# Reading a minibinder's interface with an HPr protein

The starting design is a helical minibinder of 65 residues that lays its first helix against an HPr family phosphocarrier protein from *Massilicoli timonensis*. All structures and outcomes here are computed predictions, untested by experiment.

Target: MKKLYHRIKDPLGLHARPAAKLAELARSYACRITIHSEDRSAVATRIVDVIELGIRHGEQICIIVNGEQEETACQALIDFCQKYL

Starting design: DEIEEIINEVLIEVLNEPEYPELSEKEAIEKIAEKFYEKGAVDNYEEGLKLARKFVKLAKIPPPE

The predicted pose of the binder on its target:
Amino acid sequence: MKKLYHRIKDPLGLHARPAAKLAELARSYACRITIHSEDRSAVATRIVDVIELGIRHGEQICIIVNGEQEETACQALIDFCQKYL
Amino acid sequence: DEIEEIINEVLIEVLNEPEYPELSEKEAIEKIAEKFYEKGAVDNYEEGLKLARKFVKLAKIPPPE
């Protein structure tokens, strides 16, 4: 299990476009990837659930990665968040 | 659920296309509906349109301020 933390810099938050990019990236790894903010969570590959989290600019998220490729997936997600979120 | 997986796949695919931000609401609905029908999420194109309208409206909702 790997965890990463990221504070959302995108002025629109984790909206539909970055949610779609995140879902696409998450689908490429043999891992269960979940996004957590406070008491809310969603599976990263489920784009509608991710959008419905309503994560806004300035919120901190925790992404949890569990699976065979968890180390590689976690690093890719760190890079993704820094570049797009 | 297999239908939910198809819906998810179509939305991820269409929303990641470089042309998506330039589509009108009508064009986005039609593109998504075509994909729903092609991949078997719906039995006909008209049902594809009904379903696509639901998700295009969701995708346009900004997060709360």

Along binder helix 1, Asn8, Leu11 and Ile12 surround target Ile47, while Leu15 and Asn16 rest against target Ala20. In the following loop, Pro21 meets target Arg17, and from helix 3, Phe55 reaches target Val48. Each round modifies the working design, the best so far, and only improvements are carried forward.

## Helix 1 and the binder's tail

Round 1 changes isoleucine 12 to threonine and glutamate 65 to histidine. Ile12 touches target Ala23, Glu24 and Ile47, while Glu65 has no lasting partner. The pair probably makes no difference to predicted binding. Thr12 loses target Ile47, but a new salt bridge from binder Glu5 to target Arg27 may compensate.

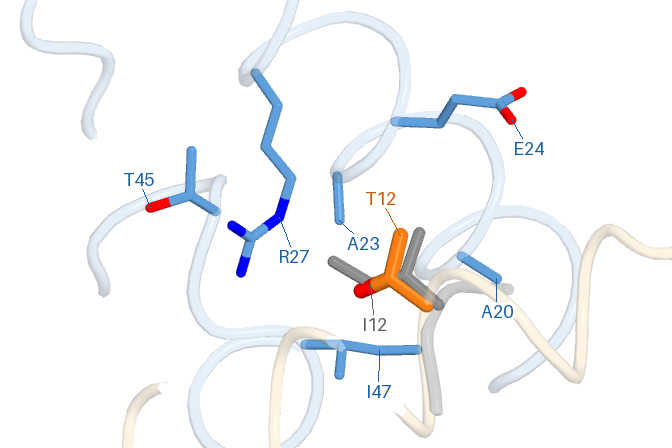
Isoleucine 12 (gray, old) to threonine (orange, new), with target residues including Ala23, Glu24 and Ile47 in blue. Throughout, dashed lines are the polar contacts of just the one model drawn; the text follows the consensus of the predictions, so the two can differ.

Round 2 changes glutamate 9, which grazes target Arg27, to alanine. The modelled interaction is essentially undisturbed. Ala9 makes no lasting contact, suggesting that the glutamate contributes little.

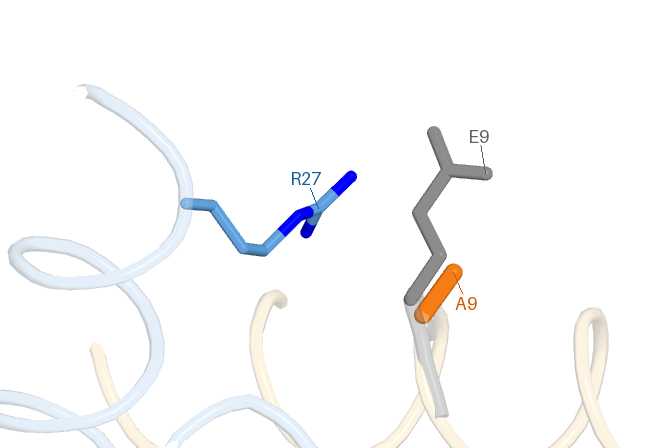
Glutamate 9 to alanine, near target Arg27.

Round 3 changes glutamate 4 to glutamine, and both asparagine 16 and proline 64 to tryptophan. Glu4 brushes target Arg46, Asn16 hydrogen-bonds to the backbone of target Ala20 and Lys21, and Pro64 is unengaged. Modelled with the target, the variant seems a weaker binder. It cannot be placed reliably, so contacts offer no explanation.

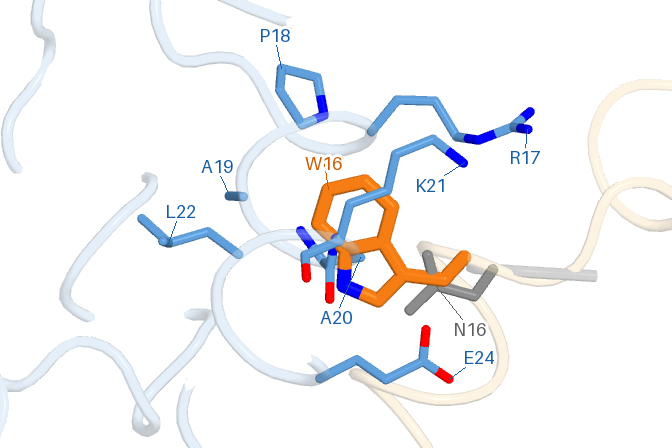
Asparagine 16 to tryptophan, overlaid on the working design's pose near target Ala20 and Lys21.

Round 4 changes asparagine 8 to aspartate and the unengaged glutamate 65 to glutamine. Asn8 lies against target Arg46 and hydrogen-bonds to the backbone of target Thr45 and Ile47. With these substitutions, the binder is expected to bind more tightly. Asp8 trades those hydrogen bonds for a salt bridge to target Arg46 and packing against Ile47. Charge pairing is the likely benefit, though it is not tested alone. Both substitutions are kept.

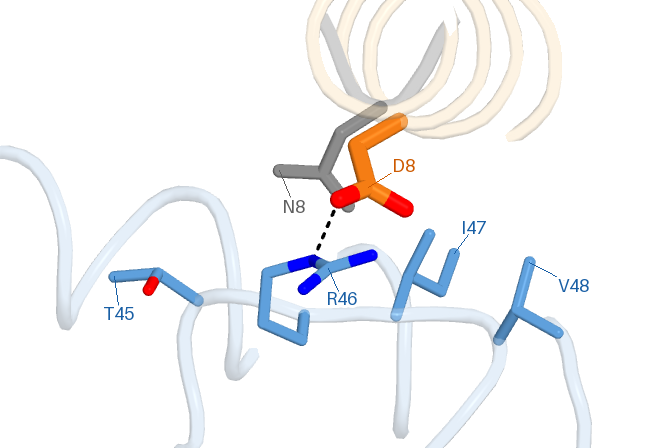
Asparagine 8 to aspartate, beside target Thr45, Arg46 and Ile47.

## The hydrophobic patch between helices 1 and 3

Round 5 changes phenylalanine 55 to tryptophan and leucine 58 to serine. The old residues touch target Val48 and Glu52, respectively. The predicted consequence is greatly weakened binding. Trp55 still meets target Val48, but Ser58 loses contact. The bulkier ring may fit poorly, or serine may cost packing and helix stability.

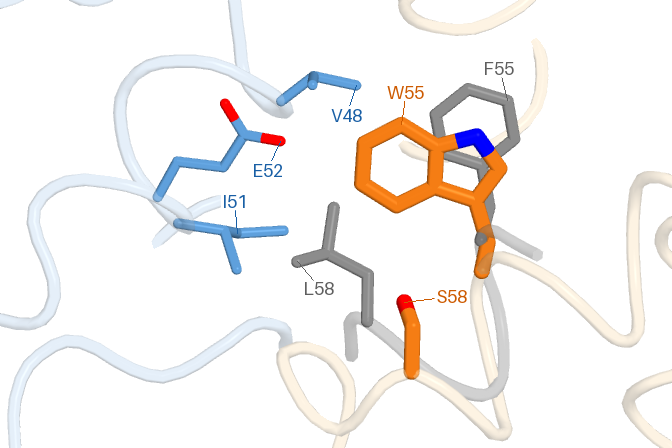
Phenylalanine 55 to tryptophan and leucine 58 to serine, facing target Val48, Ile51 and Glu52.

Round 6 changes leucine 15 to phenylalanine and phenylalanine 55 to tyrosine. Leu15 rests on target Ala16 and Ala20, and Phe55 on target Val48. Together the substitutions probably improve binding in the model, and both are kept. Phe15 spans target Ala16 and Ile47, Tyr55 retains target Val48, and binder Glu17 and Ala59 gain backbone hydrogen bonds to target Arg17 and Ala16. The rings may jointly seat the helices better on this nonpolar surface.

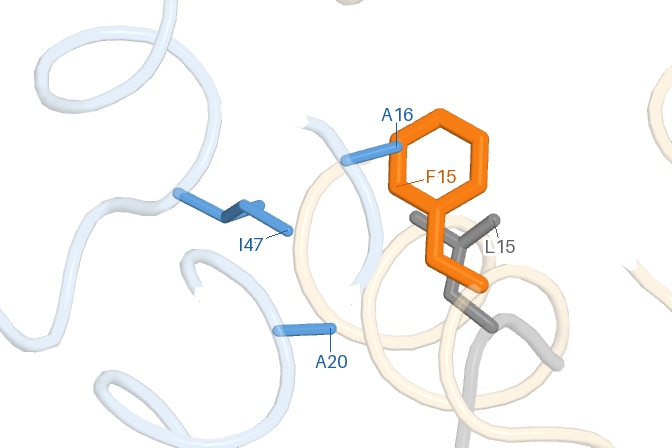
Leucine 15 to phenylalanine, among target Ala16, Ala20 and Ile47.

Round 7 changes proline 21, against target Arg17, to glutamine, and tyrosine 55, against target Val48, to leucine. Due to this pair, the computed interaction is severely undermined. Both positions keep their partners, but the backbones of binder Phe15 and Glu17 release target Arg17. Proline's rigidity or tyrosine's bulk may support that arrangement.

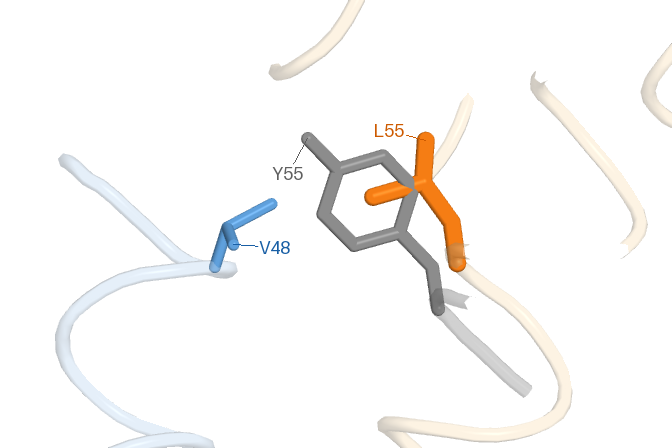
Tyrosine 55 to leucine, beside target Val48.

Round 8 changes leucine 11 to methionine, asparagine 16 to tyrosine and isoleucine 61 to glutamine. Leu11 touches target Ile47, Asn16 meets target Arg17, Ala20 and Lys21, and Ile61 has no stable partner. The modelled variant appears to be a much weaker binder. Met11 only skims target Ile47 and Val48, and Tyr16 lacks the hydrogen bond to target Ala20. Such losses may outweigh tyrosine's added packing against target Glu24.

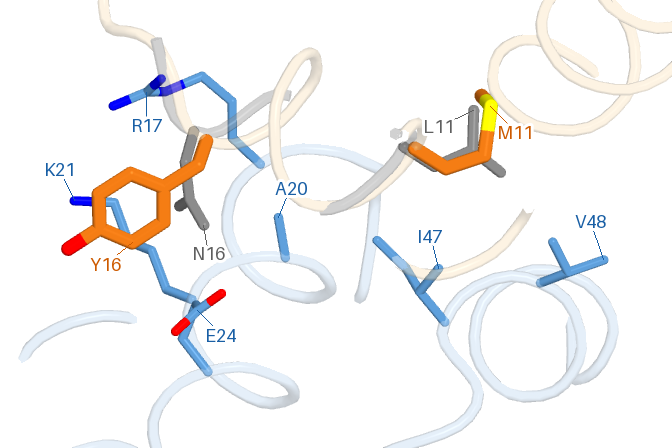
Asparagine 16 to tyrosine and leucine 11 to methionine, near target Ala20, Lys21, Glu24 and Ile47.

## The charged edge and the helix behind it

Round 9 changes glutamates 5 and 9 to aspartate and lysine 60 to glycine. Glu5 forms a salt bridge with target Arg27, Glu9 only grazes it, and Lys60 is unengaged. The binder is now expected to bind more tightly, so all three substitutions stay. Asp9 takes over the bridge, Gly60 brushes target His15, Asp8 bonds to the backbone of target Val48, and Tyr55 reaches target Ile51. This suggests closer seating, with no single substitution clearly responsible.

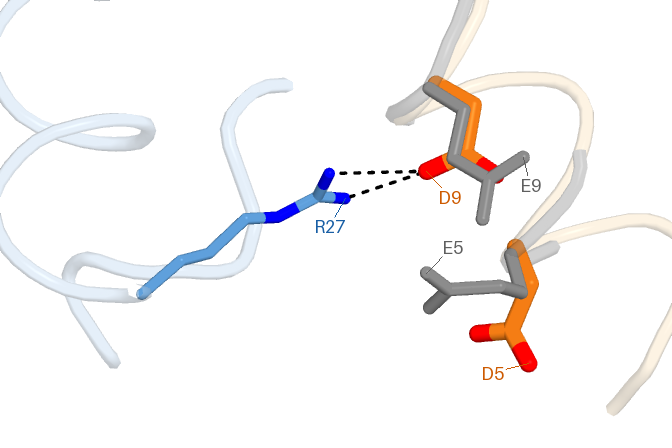
Glutamates 5 and 9 to aspartate, near target Arg27.

Round 10 changes isoleucine 29, a helix 2 residue without a target partner, to valine. The predicted consequence is strengthened binding, and valine is kept. Val29 is also off the interface, and binder Leu58 loses target Ile51, so the contacts do not explain the gain.

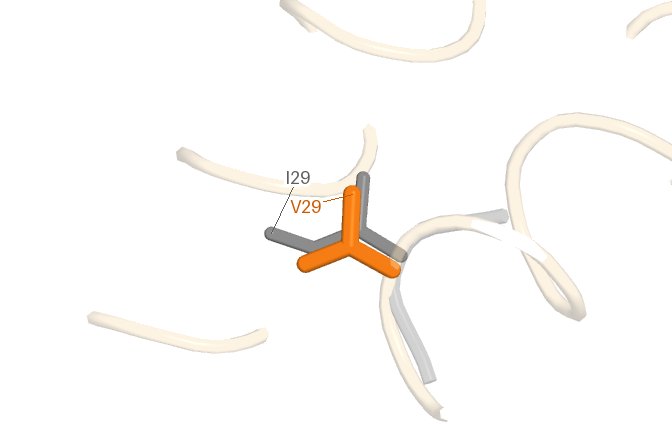
Isoleucine 29 to valine, with no target residue close enough to show.

Round 11 changes aspartate 8 to asparagine, valine 56 to isoleucine and lysine 57 to glutamate. Of these, only Asp8 engages the target, at Arg46, Ile47 and Val48. The combination probably impairs predicted binding severely. Asn8 regains its earlier hydrogen bonds but loses the salt bridge, while the other positions stay unengaged. Alongside round 4, this points to the value of the negative charge.

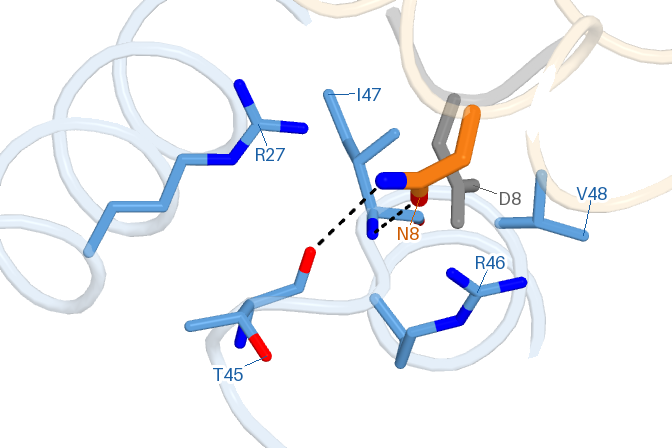
Aspartate 8 to asparagine, beside target Thr45, Arg46 and Ile47.

## The target's loops and the face of helix 1

Round 12 changes the unengaged lysine 39 to arginine, and isoleucine 61, now against target Leu14 and His15, to methionine. Due to these substitutions, the modelled interaction is undermined. Arg39 finds no partner, and Met61 shifts to target Gly54. Branched isoleucine may fit the original loop site better.

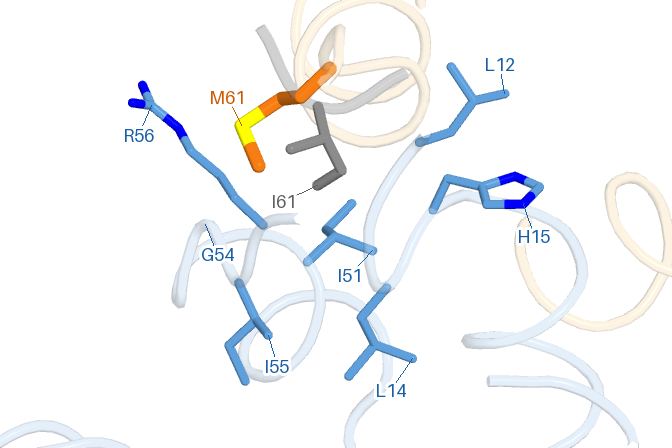
Isoleucine 61 to methionine, near target Leu14, His15 and Gly54.

Round 13 changes aspartate 8 to glutamate and asparagine 16 to aspartate. Asp8 pairs with target Arg46, and Asn16 meets target Arg17 and Ala20. In the modelled complex, this seems a far weaker binder. Glu8 keeps the salt bridge, while Asp16 pairs with target Lys21 but approaches the negative Glu24. Repulsion there, or glutamate's extra length, may be responsible.

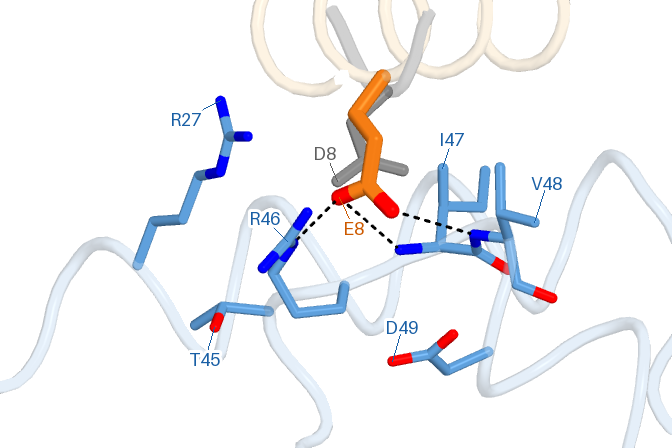
Aspartate 8 to glutamate, beside target Arg46, Ile47 and Val48.

Round 14 changes aspartate 8 to phenylalanine, phenylalanine 15 to methionine and proline 64 to alanine. Asp8 pairs with target Arg46, Phe15 covers target Ala16 and Ile47, and Pro64 skims target Arg56. The binder is expected to bind much less tightly. No dependable binding arrangement emerges, so blaming the lost charge or ring remains conjecture.

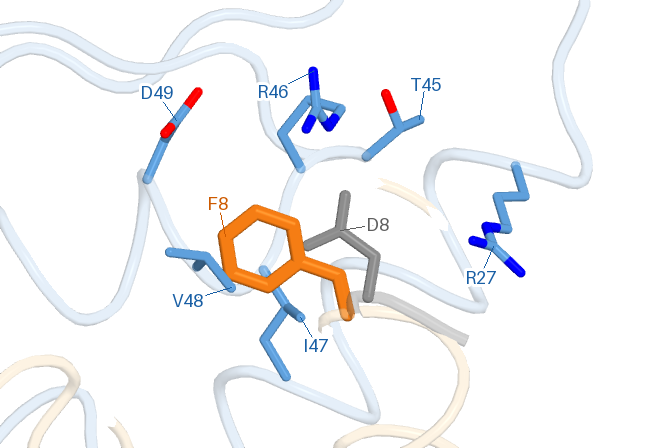
Aspartate 8 to phenylalanine, overlaid on the working design's pose near target Arg46 and Ile47.

Round 15 changes proline 63, lightly touching target Arg56, to arginine. The predicted consequence is preserved binding, and proline stays. Arg63 makes the same glancing contact, perhaps too slight for the like charges to matter.

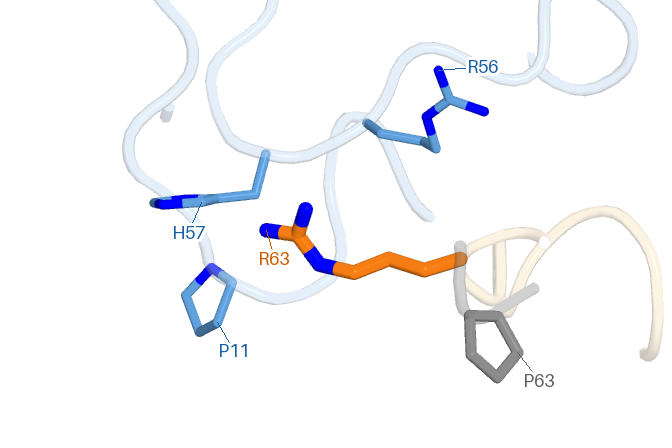
Proline 63 to arginine, near target Pro11, Arg56 and His57.

Round 16 changes phenylalanine 15, spanning target Ala16 and Ile47, to histidine. This substitution alone probably impairs binding greatly in the model. The histidine keeps target Ala16 but loses Ile47 and the backbone hydrogen bond to Arg17. A smaller, more polar ring apparently cannot cover this patch.

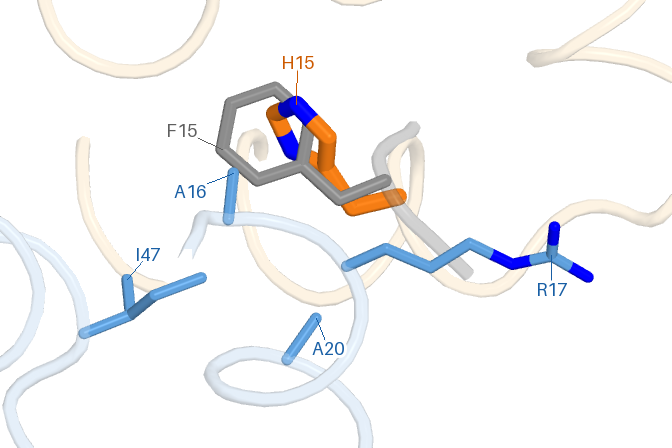
Phenylalanine 15 to histidine, among target Ala16, Arg17 and Ile47.

## The interface as a whole

The best design emerges from round 10 and is predicted to bind far better than the start. It carries Asp5, Asp8, Asp9, Phe15, Val29, Tyr55, Gly60 and Gln65.

Final design: DEIEDIIDDVLIEVFNEPEYPELSEKEAVEKIAEKFYEKGAVDNYEEGLKLARKYVKLAGIPPPQ

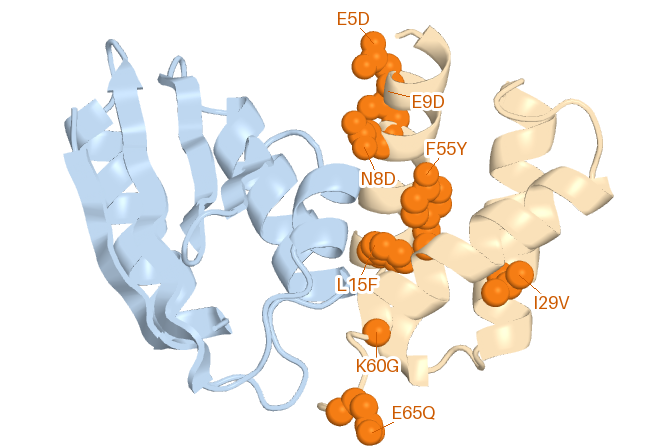
The final complex, with the target pale blue, the binder pale orange and changed side chains as orange spheres.

The predictions favor a hydrophobic center bordered by acidic residues. Binder Leu11, Ile12 and Phe15 surround target Ile47, with the clearest evidence for a large nonpolar ring at position 15. Tyr55 covers target Val48 and Ile51, and Ile61 meets target Leu14 and His15. Short acidic side chains at binder positions 8 and 9 pair with target Arg46 and Arg27, while the binder backbone at 15 to 17, flanked by Pro21, holds target Arg17.

The predictions argue against histidine at binder position 15. Less certainly, because these substitutions come in groups, they disfavor replacing Asp8, placing bulk or negative charge at 16, using tryptophan or leucine at 55, or giving up the packing of Leu11 and Ile61.